The target was bacterial peptide deformylase.

Target sequence: MILKVPKEAESPMLYKPSRELSLEEIKSAKIKKFTVDLIETMYAKNGVGIASVQVANPIALCIIARDFTPEKKTDMVLINPKFEKVSVLRDWDEEGCLSVPKIYGKVRRYKKIKVSALDENGEKLEFVAKEFFARICQHEIDHLNGILFNSKAKNLHSLDAQAMIERQSKLEDKK

Starting binder sequence: DEEFLSNVREFLSSVERHLKYRGPNPKSEKIKEIAKELRKLLDSEKPDIKEIIKVLEELLKTQGFPKL

This is the structural model for those sequences.
């Protein structure tokens, strides 16, 4: 099922820490189904990742799309995740967010981080994330800490490709 | 028209930047093909606005590079 992604102005919980899950909750049918629905929602909205709080469920769970993981086999589920830098090296790149539609900006992120979390089975995960994968992890874990990218970004600007197409198509139809 | 073309170029640049992170698969290759076609249309001496709209729509339907 595709879940609703409210805009940030409609979702004050985006600015609050999400609640951690117990092992009992992680193994529950409810959380397993929610995880399936959250993954479907991420793909339907063209996300490379999504945090549970973005669908109005303030639990410490996020997804990273498989294409952007090192192995590229399965979508990555991170539960109760934390990260810490591995080196001080950082880079700037453009970010956008499903909860702040049509807004983009440059955010500085660590190039290499160590992530610790639980997987969808409640088993421990620990790995080093690099480059764009590290950027996605930092973005999604920030969501779980009540932090949105636009509070860290510079050069914020809007780009609404669908509206741009619709507007230009109407102009072309006028002869 | 100049504003529309400038905005399409900005969008395409974002797609092209993120393509390097995608793994090889048929969807990624399709996105690459569409992006190349769109770049050619945008770089022509007289960009065909109606054709650019069609190709841009195809790119969006193919799930171009999404948000974080």
């Amino acid at each position: 099922m595709i879940l609703k992604v409210p805009k940030e102005a409609e979702s004050p919980m985006l600015y609050k820490p999400s609640r951690e899950l117990s092992l009992e909750e992680i193994k529950s049918a409810k959380i397993k189904k929610f995880t399936v629905d959250l993954i479907e929602t991420m793909y339907a909205k063209n996300g490379v990742g999504i945090a549970s709080v973005q669908v109005a469920n303030p639990i410490a769970l996020c997804i990273i799309a498989r294409d952007f993981t090192p192995e590229k086999k399965t979508d990555m589920v991170l539960i109760n995740p934390k990260f810490e830098k591995v080196s001080v090296l950082r880079d700037w790149d453009e970010e956008g967010c499903l909860s702040v539609p049509k807004i983009y900006g440059k955010v500085r992120r660590y190039k290499k981080i160590k992530v610790s979390a639980l997987d969808e089975n409640g088993e421990k995960l620990e790995f080093v994330a690099k480059e764009f994968f590290a950027r996605i992890c930092q973005h999604e874990i920030d969501h779980l800490n009540g932090i949105l990218f636009n509070s860290k970004a510079k050069n914020l600007h809007s780009l609404d490709a669908q509206a741009m197409i619709e507007r230009q198509s109407k102009l072309e139809d006028k002869k | 028209d100049e504003e529309f073309l400038s905005n399409v170029r900005e969008f395409l640049s974002s797609v092209e930047r993120h393509l390097k992170y995608r793994g090889p698969n048929p969807k990624s290759e399709k996105i690459k093909e569409i992006a190349k076609e769109l770049r050619k249309l945008l770089d022509s001496e007289k960009p065909d606005i109606k054709e650019i709209i069609k190709v841009l729509e195809e790119l969006l339907k193919t799930q171009g590079f999404p948000k974080l």

All structures and outcomes described here were predicted by a structural model and, though plausible, have not been measured.

The first variant put alanine in place of Pro66 and serine in place of Lys67. Computed binding was about level with the starting design, which remained the reference. Ala66 rested against target Gly47, while Ser67 gave up the lysine's backbone hydrogen bonds to target Asn46 and Val48. New hydrogen bonds elsewhere may have compensated.

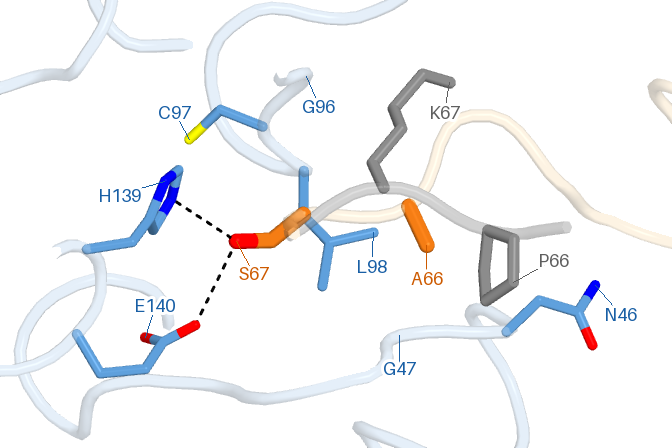
Alanine in place of Pro66 and serine in place of Lys67 near target Asn46, Gly47 and Leu98, with old side chains gray, new ones orange and target residues blue. Only one of the repeated predictions is pictured each time, with dashes for its possible hydrogen bonds; the text follows the consensus of the predictions, so the two can differ.

With histidine in place of Asp1 and asparagine in place of Leu68, predicted affinity was lower. Binder Asp1 had hydrogen-bonded to target Gln168, and the terminal Leu68 had nestled among target residues including Val48, Phe132, Ile136 and His139. The variant could not be placed reliably. Polar asparagine probably suited that largely nonpolar pocket poorly, but neither substitution was tested alone.

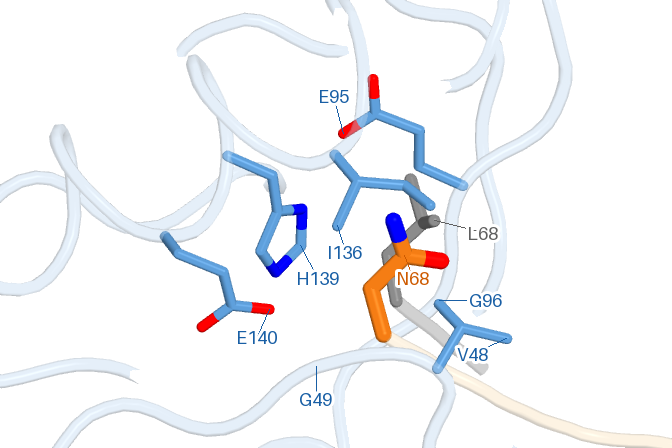
Asparagine in place of Leu68, with target Val48, Ile136 and His139.

Phenylalanine in place of Tyr21, with methionine in place of both Arg22 and Leu68, left computed binding essentially unchanged. Phe21 still lay against target Phe68 and Phe132, but uncharged Met22 lost the salt bridge to target Asp67. Met68 occupied the leucine's pocket and added a hydrogen bond from its backbone to target Gln54. Gains and losses may have cancelled.

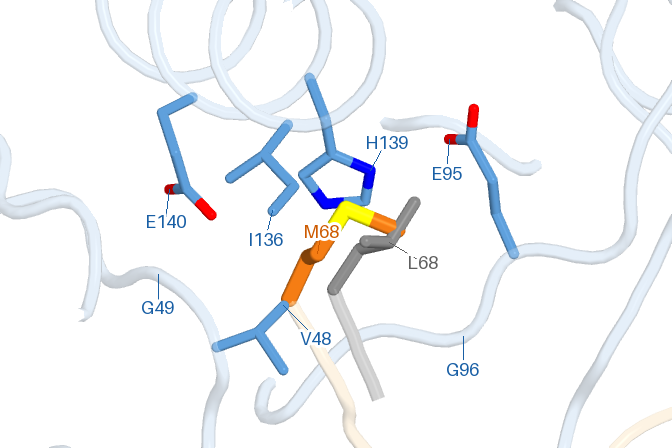
Methionine in place of Leu68, with target Val48, Glu95 and Ile136.

A variant with asparagine in place of Asp1, tyrosine in place of Arg17 and histidine in place of Ile49 came out behind in the prediction. In the reference, Arg17 on the first helix paired with target Asp93, and Ile49 on the third touched target Gln168 and Glu172. No dependable bound structure emerged, so the cause remained unclear.

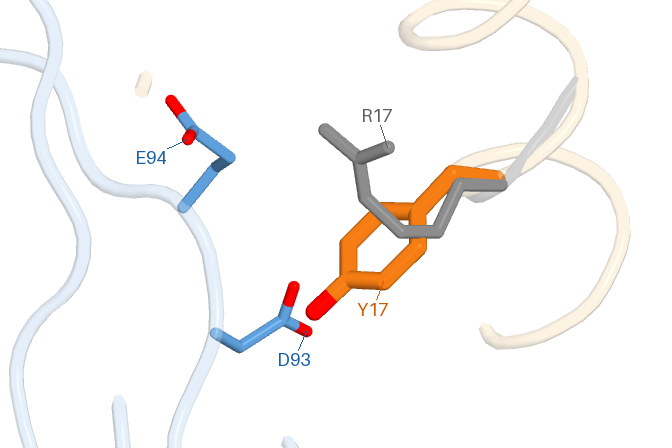
Tyrosine in place of Arg17, overlaid on the reference pose beside target Asp93 and Glu94.

Predicted affinity held steady with valine in place of Asn7, tryptophan in place of Leu60 and isoleucine in place of Leu68. Val7 added contact with target Leu159, whereas Trp60 kept target Ala161 but lost Ile165. Ile68 preserved the leucine's contacts except target Phe132, suggesting that the pocket tolerated another hydrophobic shape.

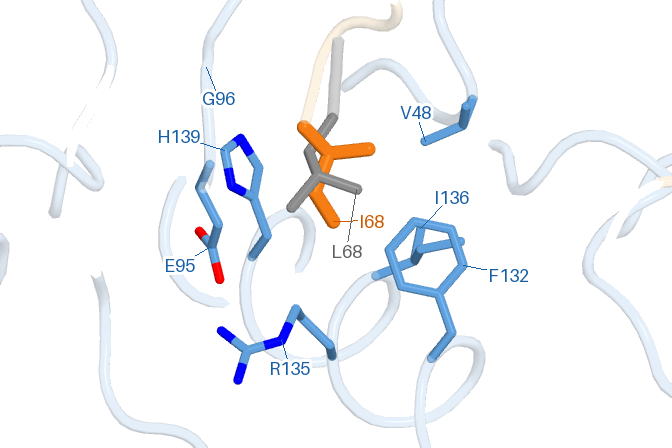
Isoleucine in place of Leu68, with target Val48, Phe132 and Ile136.

Methionine in place of Leu68, on its own, sent computed binding sharply up, and this variant became the reference. Met68 lay against target Val48, Glu95, Ile136 and His139, while its backbone kept a hydrogen bond to target Gly96 and gained others to Gln54 and His143. The flexible, unbranched side chain plausibly let the terminus settle better. The binder also shifted, pairing its Glu10 with target Lys106 and its Ser14 with target Asp93. The accompanying substitutions at positions 21 and 22 had apparently masked this benefit earlier.

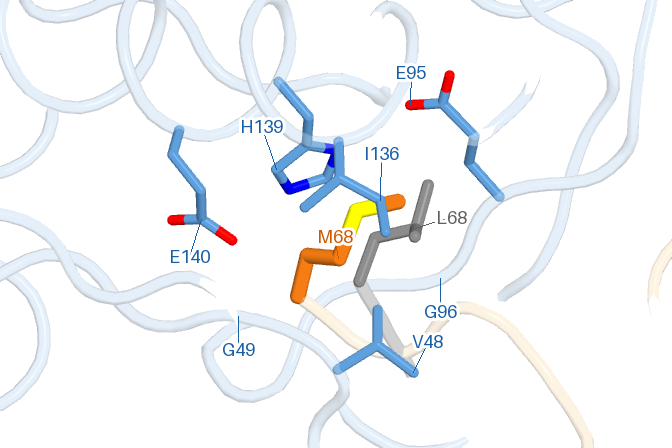
Methionine in place of Leu68, with target Val48, Gly96 and His139.

Alanine in place of Gly23 and arginine in place of Lys67 made no appreciable difference to predicted affinity. Either residue at position 23 only grazed target Asp67 and Lys72. Arg67 exchanged contact with target Asn46 for Leu98 and retained the hydrogen bond to target Val48, which ran between backbones and needed no lysine side chain.

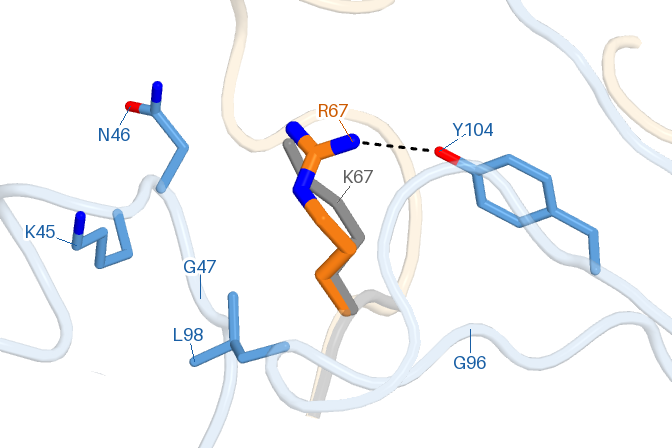
Arginine in place of Lys67, with target Asn46, Leu98 and Tyr104.

Together, tyrosine in place of Phe4, asparagine in place of Phe11 and lysine in place of His18 were predicted to stabilize the complex greatly, and all were carried into the new reference. Each changed the polar chemistry of the first helix while preserving its packing. Tyr4 hydrogen-bonded to the backbone of target Leu159, and Asn11 to target His157. Lys18 made a salt bridge with target Asp93 where histidine had made a hydrogen bond, a natural match for an acidic patch. Their individual contributions could not be separated.

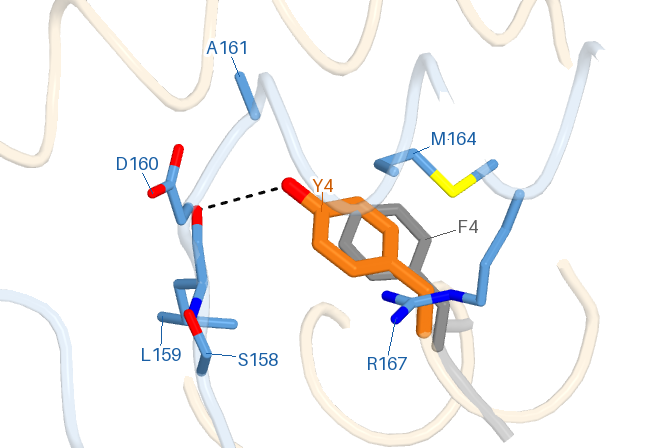
Tyrosine in place of Phe4, with target Leu159 and Met164.

With phenylalanine in place of Tyr4, arginine in place of Lys18 and isoleucine in place of Lys67, computed binding went steeply down. Phe4 lost both the hydrogen bond and the packing with target Leu159, and the binder shifted, separating its Asn7 from target Asn155 and His157. Arg18 still paired with target Asp93, and Ile67 kept the backbone bond to target Val48. The damage therefore seemed concentrated near the start of the first helix, though any of the substitutions could have caused the shift.

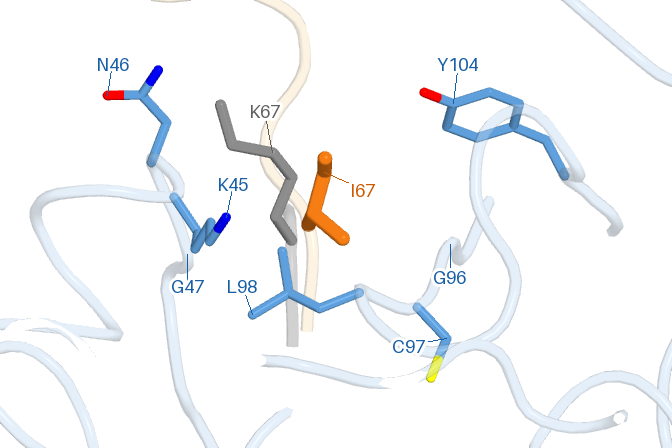
Isoleucine in place of Lys67, with target Asn46, Cys97 and Leu98.

Asparagine in place of Ser14 lowered predicted affinity. Both side chains touched target Glu94, but only serine hydrogen-bonded to target Asp93. Asparagine can also donate hydrogen bonds, so the likely problem was geometry: the short hydroxyl met the carboxylate where the longer amide did not.

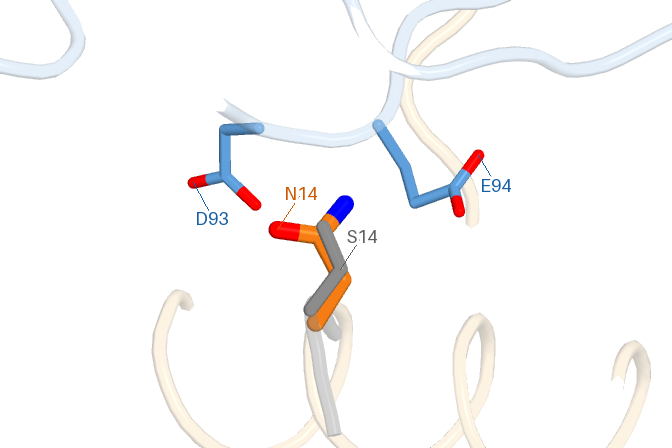
Asparagine in place of Ser14, with target Asp93 and Glu94.

A variant carrying glutamine in place of Asn7 and serine in place of Gln63 roughly tied with the reference in the prediction. Gln7 stayed against target His157 but lost the hydrogen bond to Asn155. In the binder's terminal loop, Ser63 kept target Asn46 while releasing Tyr43 and the backbone of Gly47. Those interactions appeared dispensable.

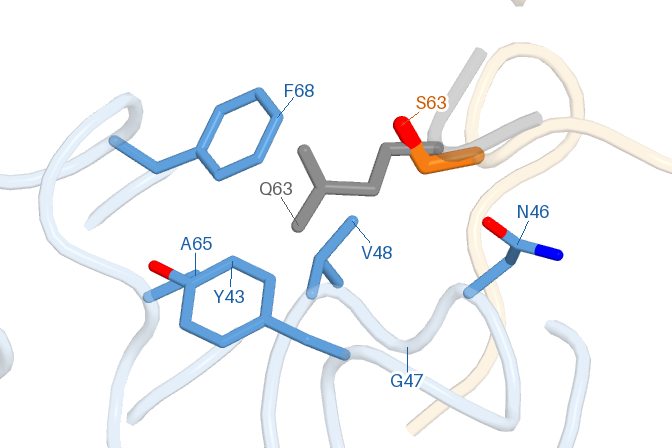
Serine in place of Gln63, with target Tyr43, Asn46 and Gly47.

Arginine in place of Ser14, methionine in place of Arg22 and leucine in place of Phe65 were predicted to destabilize the complex severely. Arg14 formed a salt bridge with target Asp93 while binder Arg17 lost its own, perhaps because positive charges crowded one carboxylate. Met22 had no stable partner, forfeiting target Asp67 and Phe68. The smaller Leu65 held target Tyr104, adding a backbone hydrogen bond, but no longer reached Leu159. No single substitution could be blamed.

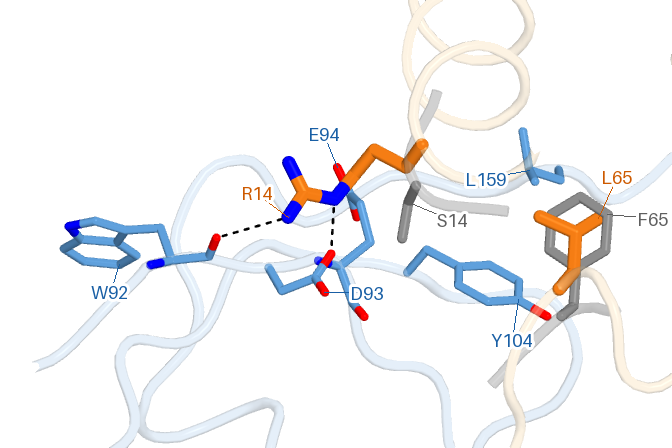
Arginine in place of Ser14 and leucine in place of Phe65, with target Asp93, Tyr104 and Leu159.

Computed binding for phenylalanine in place of Tyr4 and leucine in place of Gln63 went down. Phe4 again kept target Met164 and lost Leu159 entirely. Leu63 shed target Tyr43 and Gly47, as Ser63 had done without evident cost. That comparison pointed toward position 4, although a penalty from leucine itself remained possible.

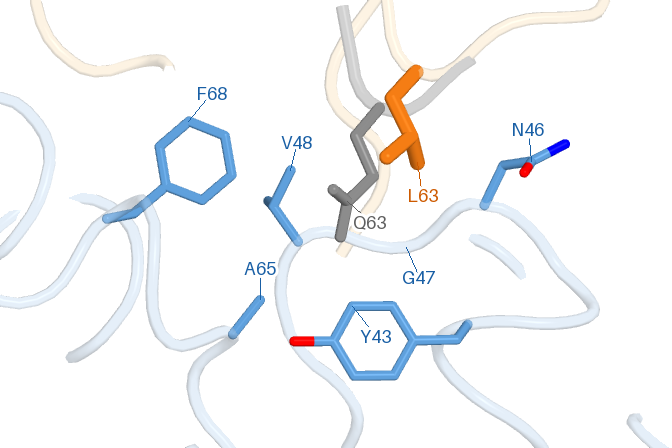
Leucine in place of Gln63, with target Tyr43, Asn46 and Gly47.

Glycine in place of Arg17 and arginine in place of Leu60 gave much the same predicted affinity as the reference. Gly17 could not pair with target Asp93, and Arg60 traded target Tyr104 and Leu159 for a position beside the like-charged Lys102. Binder Tyr4 also lost its hydrogen bond. These changes looked unfavorable, so the contacts did not explain the result.

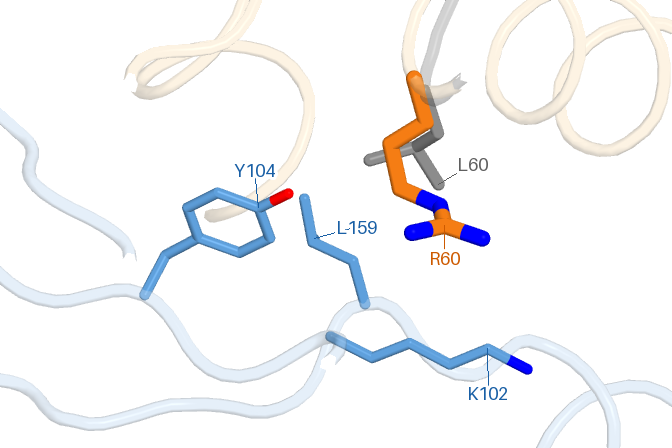
Arginine in place of Leu60, with target Lys102, Tyr104 and Leu159.

With leucine in place of Ile53 and glycine in place of Gln63, the variant came out ahead in the prediction and became the reference. On the third helix, Leu53 kept target Met164 and exchanged Ala161 for Ile165, possibly fitting that hydrophobic surface better. Gly63 only brushed target Asn46, but its flexibility may have eased the loop into place. Either could have helped. Binder Tyr4 lost its hydrogen bond while still touching target Leu159, so that bond alone was unlikely to explain tyrosine's apparent advantage.

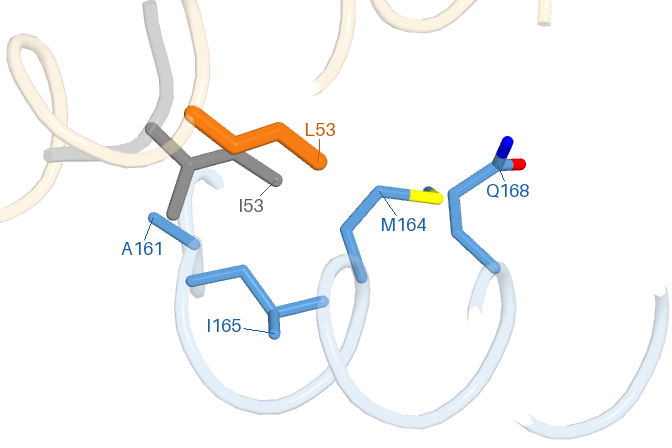
Leucine in place of Ile53, with target Ala161, Met164 and Ile165.

This was the best design overall, with predicted affinity far higher than at the start. It carried Tyr4, Asn11, Lys18, Leu53, Gly63 and Met68 as its substitutions.

Final binder sequence: DEEYLSNVRENLSSVERKLKYRGPNPKSEKIKEIAKELRKLLDSEKPDIKEILKVLEELLKTGGFPKM

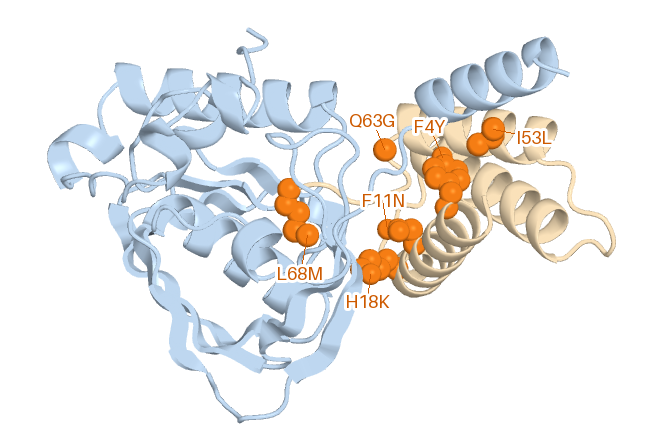
The final complex, with the target pale blue, the binder pale orange and side chains that differ from the start as orange spheres.

The predictions favored a binder ending in methionine at position 68, its side chain against target Val48, Ile136 and His139 and its backbone hydrogen-bonded to target Gly96 and Gln54. They also favored a small hydroxyl, serine, at position 14 facing target Asp93. Single substitutions supported both preferences.

Evidence from combined substitutions favored tyrosine at binder position 4 against target Leu159 and Met164, a polar asparagine at 11 near target His157, and a positive lysine at 18 beside target Asp93. It also favored hydrophobic leucine at 53 together with glycine at 63. Binder positions 7, 60 and 67 tolerated several side chains.

The clearest choice to avoid was asparagine at 14. Asparagine at 68, a return to phenylalanine at 4, arginine at 14 and leucine at 65 were also suspect, although each accompanied lower predicted affinity only alongside other substitutions.